Designing an antibody against a bacterial HMA domain

How does an antibody grip a surface that is already comfortable in water? That was the problem posed by this site on a bacterial HMA domain-containing protein. Its largely helical face was rich in asparagine, glutamate and other polar residues, and any such group buried by a binder needs a partner to replace the water it gives up.

The target sequence was: MAKDTFSIPNISCGHCVNTIKNELSELEGIKSVEGSPEAKTVDVEWEAPANFDKIKDTLKEINFPAA

The starting antibody Fv was: VH: EVQLVESGGGLVQPGGSLRLSCAASGFTFSNVNMNWVRQAPGKGLEWVGEIQSKPAGSTTHYAESVKGRFTISRDDSKNSLYLQMNSLKTEDTAVYYCARKQSPRLLRRGNEEYPKPWGQGTTVTVSS VL: DIVMTQTPLSLSVTPGQPASISCKSSQSFDNAADLQFFNWVLQKPGQSPQRLIYEVSNRFSGVPDRFSGSGSGTDFTLKISRVEAEDVGVYYCMQNMGLLTFGQGTKLEIK

Folding the sequences together gives this model.
Amino acid sequence: MAKDTFSIPNISCGHCVNTIKNELSELEGIKSVEGSPEAKTVDVEWEAPANFDKIKDTLKEINFPAA
Amino acid sequence: EVQLVESGGGLVQPGGSLRLSCAASGFTFSNVNMNWVRQAPGKGLEWVGEIQSKPAGSTTHYAESVKGRFTISRDDSKNSLYLQMNSLKTEDTAVYYCARKQSPRLLRRGNEEYPKPWGQGTTVTVSS
Amino acid sequence: DIVMTQTPLSLSVTPGQPASISCKSSQSFDNAADLQFFNWVLQKPGQSPQRLIYEVSNRFSGVPDRFSGSGSGTDFTLKISRVEAEDVGVYYCMQNMGLLTFGQGTKLEIK
């Protein structure tokens, strides 16, 4: 079980967080996603086959690149 | 291939109850937000409610027209989505569709045969 | 909730002529991340809805190139350059940036 916090400067509203949560949830191995529009962050817990690079690539693909 | 099959529709009297089911296949159901959408005879599409994925907390949201009367649930071990409808009214007469939340990522990645974004629907008739 | 308002609600077109359908949103689609959730769907008579245009302007596979979408902010347009008999049905704009919502639908008929 891995966990990290991703800083996402393009978060501007609650809709943005909901979008990120939905798209990351579709990756195999994602266990939980929580977001803060105020902090512009998402907290992700995952296990294989999900990994740090897949999460970052997905965020970039949906126009919410991690810093 | 993604498939969504609705069932459980029928004829019911006002004030009655009915439970709709949606069987999902071709994707990891627990990881996907799901929606119920309905269409009254001769009318447009109307969102009924959603249930979020397990990683997102399985939270539900409802249209005002059904809040307090309808309950969305999911059984991830059976790849099934449910709509419990109580205190049914004639205005609830419709075809009910289940739909997965749109993923722009999957759309862009070339799922060229995305011809079934919706199930075929199940018909609920609320009539005396 | 994000309200989507379509005009016209009904459209009767001579075959071969163009058609244009407008959709206005109660909230602005300000960037690429928002725009990726704006779509058009078509419901042909007796069928379930089918996807037509995604991310404002991209046709789904199998959609003829006479269909085009455009727009930004709160204003979006679906155009059909030359209407054919197979284009009859009800066109909906839809969004899932927030909770899923639809326009009221525009019924396209052949004169």

Every structure and binding effect described here was computed, and none was measured at the bench. The prefixes H: and L: mark the antibody's heavy and light chains, each numbered sequentially, and residues without a prefix belong to the target. Each variant was made from, and compared with, the best design so far, which we will call the template.

Variant 1. We begin in CDR-L3 with L:methionine 97 to serine, where the methionine had rested against His15. The substitution was predicted to be tolerated, with no real gain, so the template stayed. The serine hydrogen-bonded to His15, and a backbone hydrogen bond formed with Thr19. Polar contacts apparently made up for the lost packing.

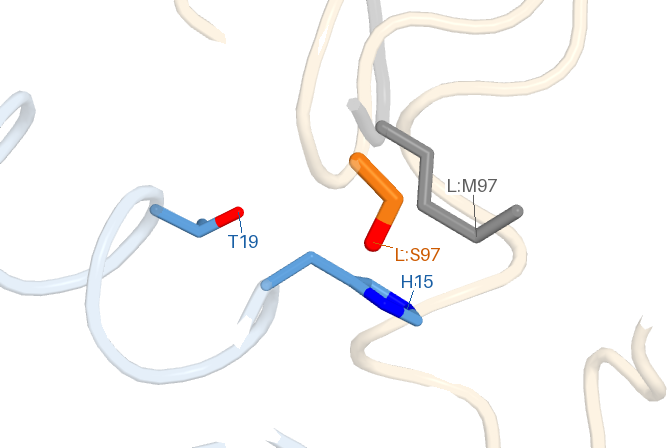
L:methionine 97 to serine is shown beside His15 and Thr19, with the old side chain gray, the new one orange and target residues blue. Dashes in these pictures mark polar contacts in a single prediction; a bond that most other predictions lack is treated as absent in the text.

Variant 2. In CDR-H1, the substitution was H:asparagine 31 to threonine. The asparagine had lain against Ser25 and hydrogen-bonded to its backbone. This variant was superior by the score and became the template. Threonine kept the packing but not the hydrogen bond, and neighbouring H:Val32 lost its contact with Glu26. These contacts did not explain the improvement.

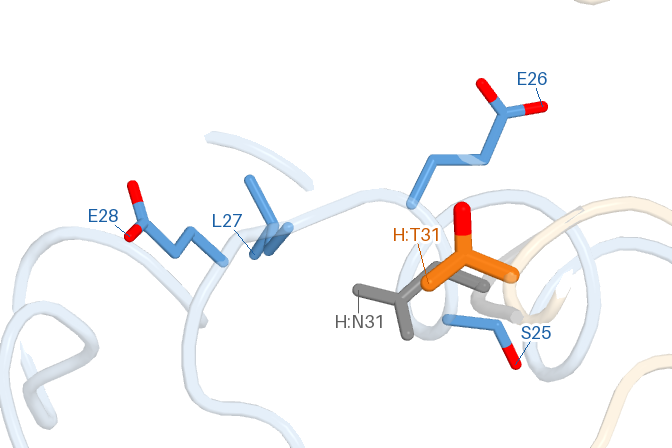
H:asparagine 31 to threonine is shown with Ser25, Glu26, Leu27 and Glu28.

Variant 3. Next came H:serine 53 to arginine in CDR-H2, replacing a small hydrogen-bond partner of Ser25. It was predicted to be severely damaging. Arginine bonded to both Asn22 and Ser25, but H:Asn33 no longer packed against Asn22, H:Gln52 lost its bond to Asn18, and H:Pro55 came away from Ser25. The long side chain probably crowded its neighbours.

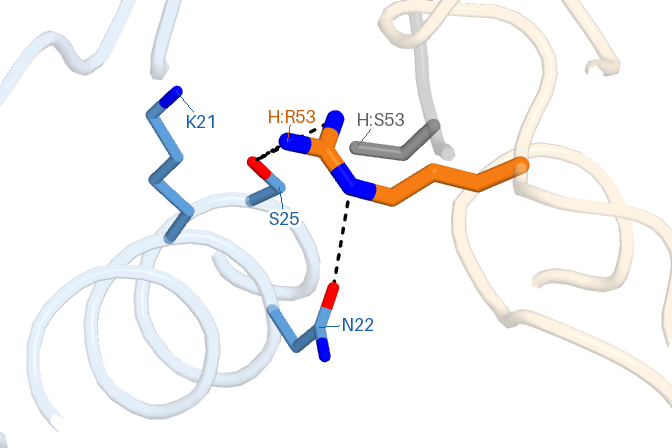
H:serine 53 to arginine is shown with Lys21, Asn22 and Ser25.

Variant 4. Now consider H:arginine 108 to isoleucine in CDR-H3, where the arginine had hydrogen-bonded to the backbone of Glu61. This was expected to hurt a great deal. Isoleucine made no lasting contact with the target. A short hydrocarbon side chain cannot donate a hydrogen bond, so the loop had likely lost an anchor.

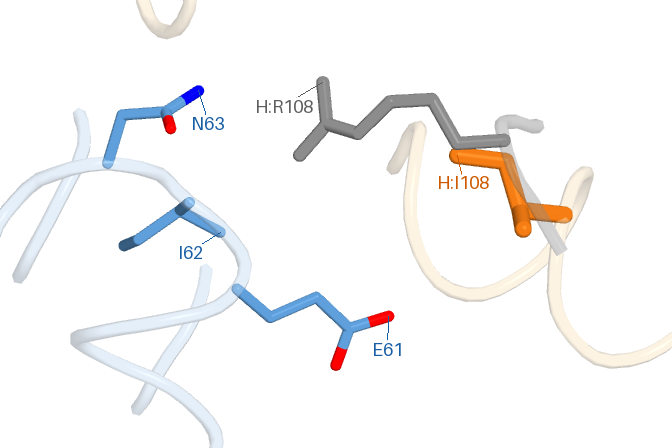
H:arginine 108 to isoleucine is shown with Glu61, Ile62 and Asn63.

Variant 5. Three CDR-H3 substitutions came together: H:lysine 101 to leucine, H:serine 103 to histidine and H:arginine 109 to tyrosine. The old residues had, respectively, packed against Asn22, hydrogen-bonded to Glu23 and formed a salt bridge with Glu61. The combination was inferior by the score. Leucine found no stable partner, while histidine and tyrosine only grazed their glutamates. The bond from H:Arg108 to Glu61 also disappeared, as did the contact of L:Met97 with His15. Poorer pairing with the acidic residues was a plausible cause, though no single substitution could be blamed.

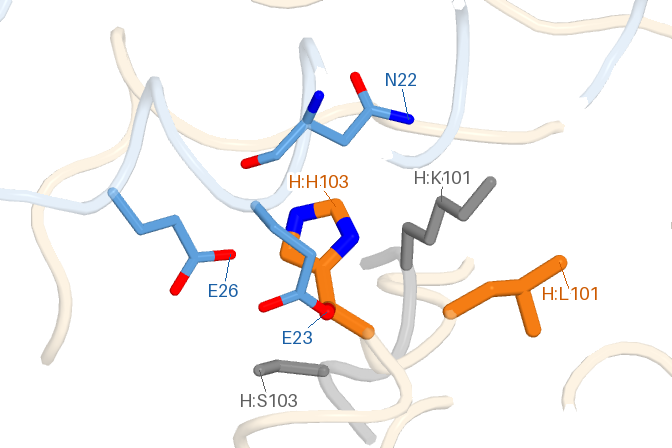
H:serine 103 to histidine and H:lysine 101 to leucine are shown with Asn22, Glu23 and Glu26.

Variant 6. This one spanned all three heavy-chain loops, with H:threonine 31 to aspartate, H:proline 55 to glycine and H:arginine 105 to lysine. Threonine and proline had both touched Ser25, and proline shared a backbone hydrogen bond with Val33. Arginine had formed a salt bridge with Glu23 while lying against Glu61 and Ile62. The set was predicted to be highly damaging. The antibody could not be placed reliably on the target, which left no contacts to interpret. Added negative charge near an acidic surface, or a looser CDR-H2, might have contributed.

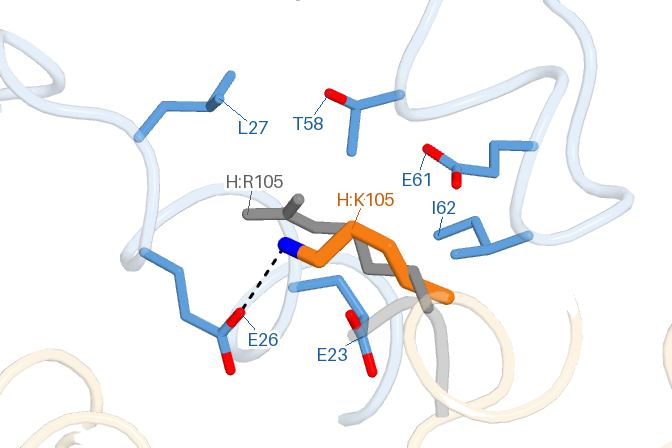
H:arginine 105 to lysine is shown with nearby residues including Glu23, Glu26, Glu61 and Ile62.

Variant 7. Here the substitutions were H:threonine 31 to phenylalanine, H:proline 55 to leucine and, in CDR-L1, L:alanine 33 to methionine. The first two positions had met Ser25, with proline also bonding to the Val33 backbone, and the alanine had sat against Phe64. By the score, the result was far inferior. Again no trustworthy bound arrangement emerged. Three larger side chains may have been too much to accommodate, but their effects could not be separated.

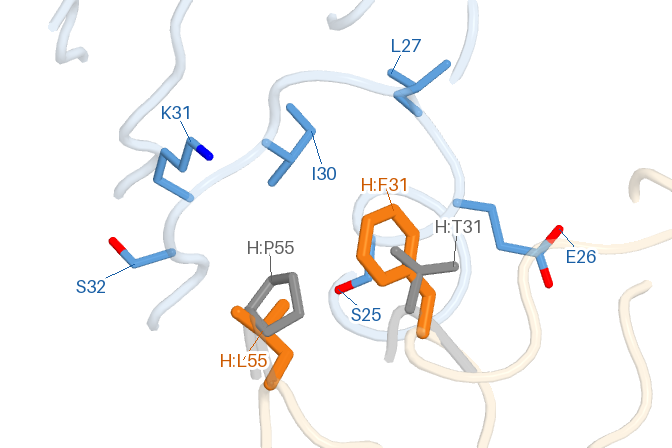
H:proline 55 to leucine and H:threonine 31 to phenylalanine are shown with residues including Ser25, Glu26 and Ile30.

Variant 8. H:serine 53 to histidine and H:alanine 56 to leucine, both in CDR-H2, were joined by H:arginine 108 to glutamate. The old partners had been Ser25, Lys21 and the Glu61 backbone, respectively. Together they were expected to hurt badly. The antibody shifted on the target, with histidine bonding to the Asn22 backbone and leucine spreading over Lys21, Asn22 and Ser25. Glutamate held no steady contact. H:Pro104 and H:Arg105 gained interactions, while H:Thr31, H:Asn33 and H:Gln52 lost some. Crowding in CDR-H2 and loss of the arginine's bond could both have mattered.

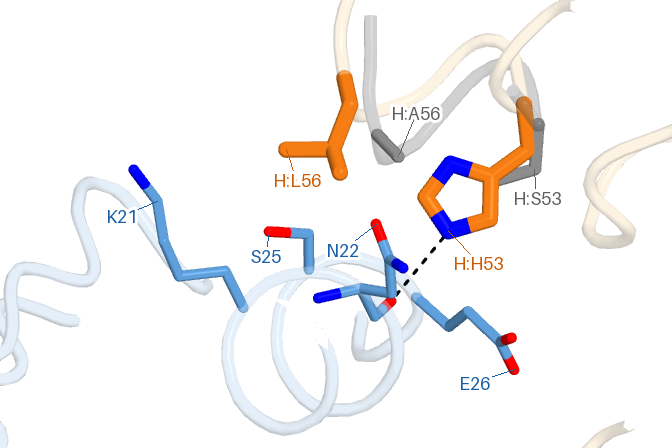
H:alanine 56 to leucine and H:serine 53 to histidine are shown with Lys21, Asn22, Ser25 and Glu26, the old binder overlaid on the new pose.

Variant 9. What about H:serine 53 to leucine alone, exchanging the hydroxyl that bonded to Ser25 for a hydrocarbon? It proved far inferior by the score. Leucine leaned on Asn22, but H:Asn33 and H:Pro55 lost packing, and H:Arg100 lost its salt bridge with Glu26. Every larger residue tried here had fared poorly, which suggested a space suited to a small polar side chain.

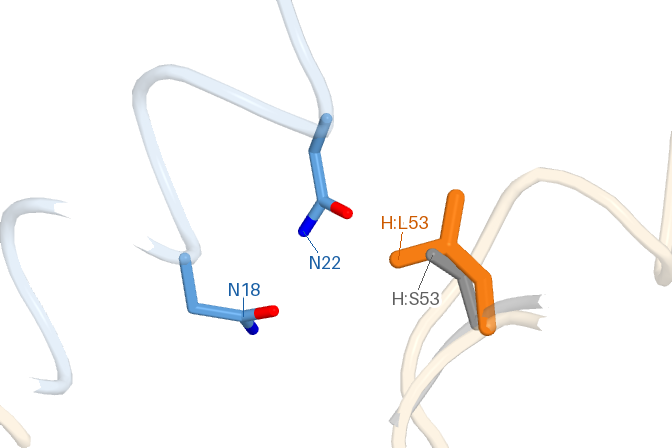
H:serine 53 to leucine is shown with Asn18 and Asn22, the old binder overlaid on the new pose.

Variant 10. Back in CDR-L3, L:methionine 97 to leucine replaced the side chain resting on His15. This was expected to hurt. Leucine settled against Cys13 and Cys16 instead, with a backbone hydrogen bond to Thr19, while H:Gln52 reached Lys21 and H:Lys101 reached Thr19. Those added contacts did not account for the decline, although a branched side chain may have fitted less easily than flexible methionine or small serine.

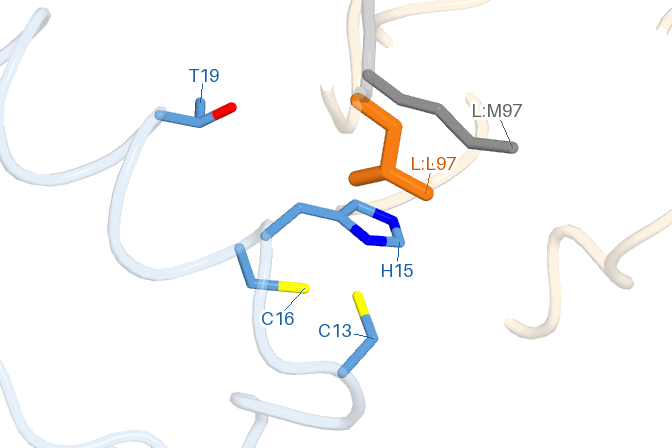
L:methionine 97 to leucine is shown with Cys13, His15, Cys16 and Thr19.

Variant 11. H:serine 103 to histidine now appeared alone, at the position that hydrogen-bonded to Glu23. It was predicted to be very damaging, more so than the triple substitution that had included it. Yet histidine bonded to Glu23 and Glu26 and packed against Asn22 and Glu26. The contacts offered no clear explanation, though fitting a ring into a serine's space may have cost more than the bonds repaid.

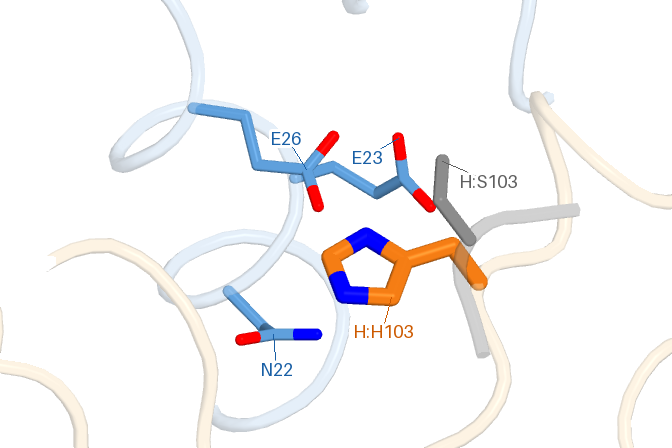
H:serine 103 to histidine is shown with Asn22, Glu23 and Glu26.

Variant 12. The next set was H:threonine 31 to asparagine, H:asparagine 33 to phenylalanine and H:proline 55 to tyrosine. Threonine and proline had touched Ser25, proline had also bonded to Val33, and H:Asn33 in CDR-H1 had packed against and hydrogen-bonded to Asn22. The combination was predicted to be advantageous, and all three passed into the template. The restored asparagine touched Ser25 and Glu26. Phenylalanine lay across Asn18, Lys21 and Asn22, with a backbone bond to Asn22, and tyrosine met Ile30 and Lys31 while keeping the Val33 bond. Nearby, H:Glu50 bonded to Asn18, H:Gln52 switched from Asn18 to Lys21, and H:Val32 regained Glu26. Broader packing probably helped, but this variant alone could not assign the credit.

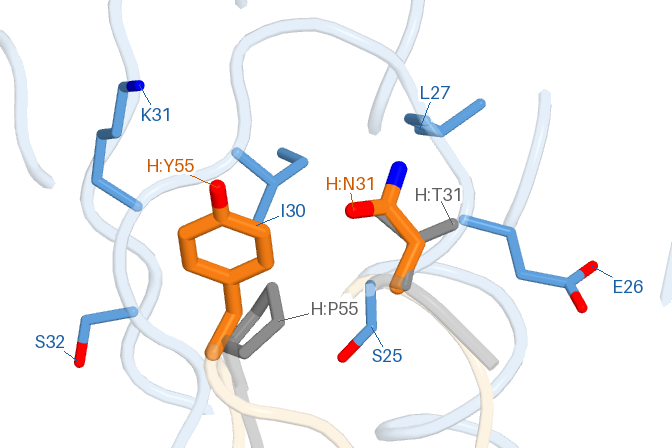
H:proline 55 to tyrosine and H:threonine 31 to asparagine are shown with residues including Ser25, Glu26, Ile30 and Lys31.

Variant 13. H:tyrosine 55 to proline then removed the aromatic ring lying on Ile30 and Lys31. The reversion was superior by the score and became the template. Proline returned to Ser25 and preserved the backbone bond with Val33, although L:Gln36 lost its bond to Asn63. Proline's rigidity may have held the loop in a suitable shape. The preceding gain had apparently come despite the tyrosine.

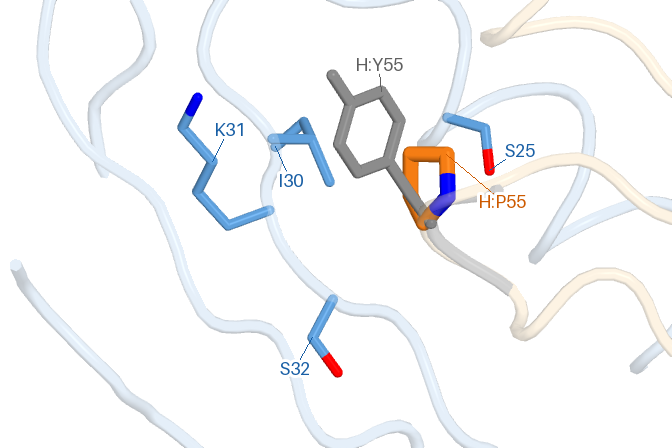
H:tyrosine 55 to proline is shown with Ser25, Ile30, Lys31 and Ser32.

Variant 14. In CDR-L1, L:aspartate 34 to leucine changed a residue that only brushed Ser12 and Cys16. It was expected neither to help nor to hurt, and was not kept. Leucine packed against Cys16, and L:Asn31 bonded to the Asn10 backbone. These peripheral contacts seemed to bring little net benefit.

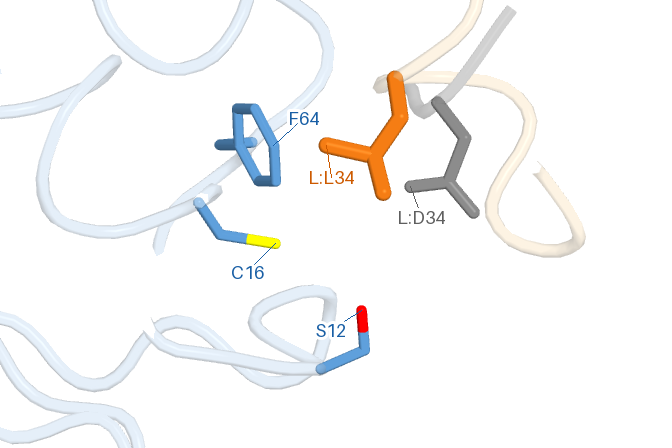
L:aspartate 34 to leucine is shown with Ser12, Cys16 and Phe64.

Variant 15. H:leucine 107 to isoleucine altered a CDR-H3 residue with no persistent target contact. The variant was level with the template by the score, and the template stood. Isoleucine found no partner either, so this conservative exchange presumably left the interface alone.

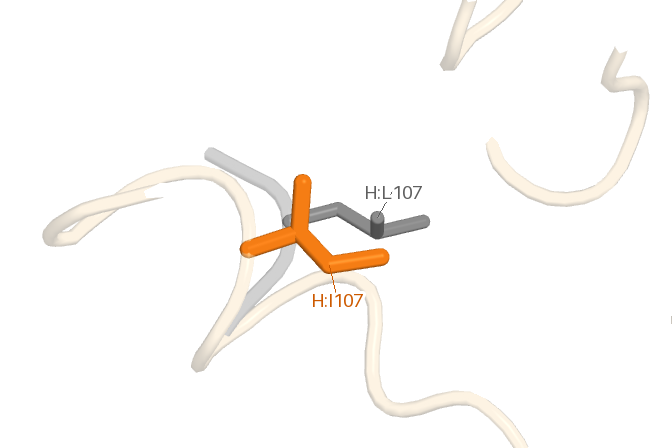
H:leucine 107 to isoleucine is shown, with no target residue near enough to draw.

Variant 16. Also in CDR-H3, H:arginine 100 to lysine replaced a salt-bridge partner of Glu26. The substitution was predicted to be tolerated, without enough difference to be carried forward. Lysine maintained the bridge, and L:Gln36 regained its bond to Asn63. Either positively charged side chain could apparently serve here.

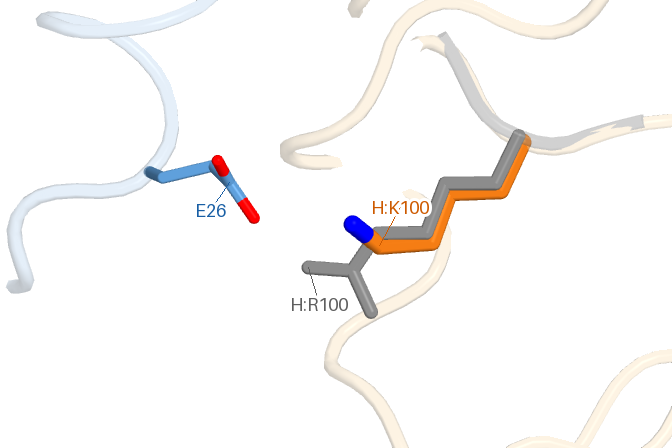
H:arginine 100 to lysine is shown with Glu26.

Variant 17. L:alanine 32 to proline changed a CDR-L1 residue in glancing contact with Asn63. By the score it was neither superior nor inferior, so alanine stayed. Proline did not engage the target steadily, and the original contact was probably too faint to be missed.

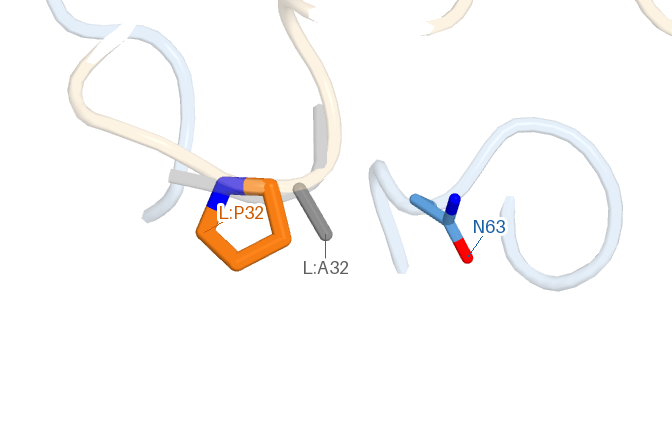
L:alanine 32 to proline is shown with Asn63.

Variant 18. Next door, L:asparagine 31 to threonine replaced a side chain that skimmed Ser12. The predicted effect was neutral, and the template was unchanged. Threonine made no sustained contact, suggesting that this position contributed little.

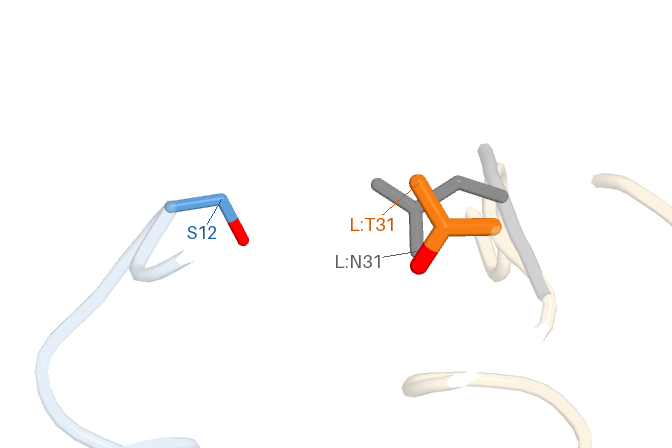
L:asparagine 31 to threonine is shown with Ser12.

The best design overall was variant 13: VH: EVQLVESGGGLVQPGGSLRLSCAASGFTFSNVFMNWVRQAPGKGLEWVGEIQSKPAGSTTHYAESVKGRFTISRDDSKNSLYLQMNSLKTEDTAVYYCARKQSPRLLRRGNEEYPKPWGQGTTVTVSS VL: DIVMTQTPLSLSVTPGQPASISCKSSQSFDNAADLQFFNWVLQKPGQSPQRLIYEVSNRFSGVPDRFSGSGSGTDFTLKISRVEAEDVGVYYCMQNMGLLTFGQGTKLEIK

Notice that both H:Asn31 and H:Pro55 had been restored, leaving just one difference from the start, H:asparagine 33 to phenylalanine. This design was far superior to the starting antibody by the score, and its interface was modelled with confidence. That comparison isolated the phenylalanine as the source of the predicted gain. H:Thr31, advantageous earlier, was never tried alongside it.

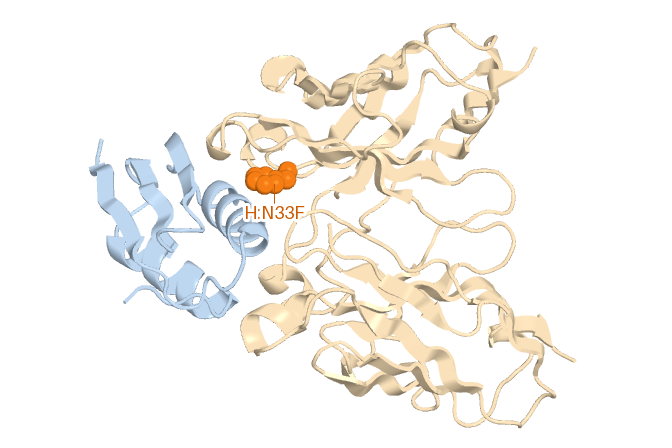
The whole final complex is shown with the target pale blue, the binder pale orange and the changed side chain, H:Phe33, as orange spheres.

So what did this target want from a binder? The predictions favored phenylalanine at H:33, covering Asn18, Lys21 and Asn22, a reminder that polar residues also offer carbon surfaces for packing. Around it, H:Glu50 and H:Gln52 supplied hydrogen bonds, and proline was preferred at H:55, beside Ser25 and the Val33 backbone. Small, polar serines were favored at H:53 and H:103, facing Ser25 and Glu23. The acidic patch was met by basic residues: arginine or lysine at H:100 for Glu26, H:Arg105 for Glu23 and Glu26, and H:Arg108 for the Glu61 backbone. On the light chain, L:Ala33, L:Gln36 and L:Phe37 met the stretch from Ile62 to Phe64, while L:31, L:32 and L:34 tolerated the substitutions tried. The predictions argued against enlarging either serine, removing H:Arg108 or placing leucine at L:97, and against assuming that more contacts make a better design.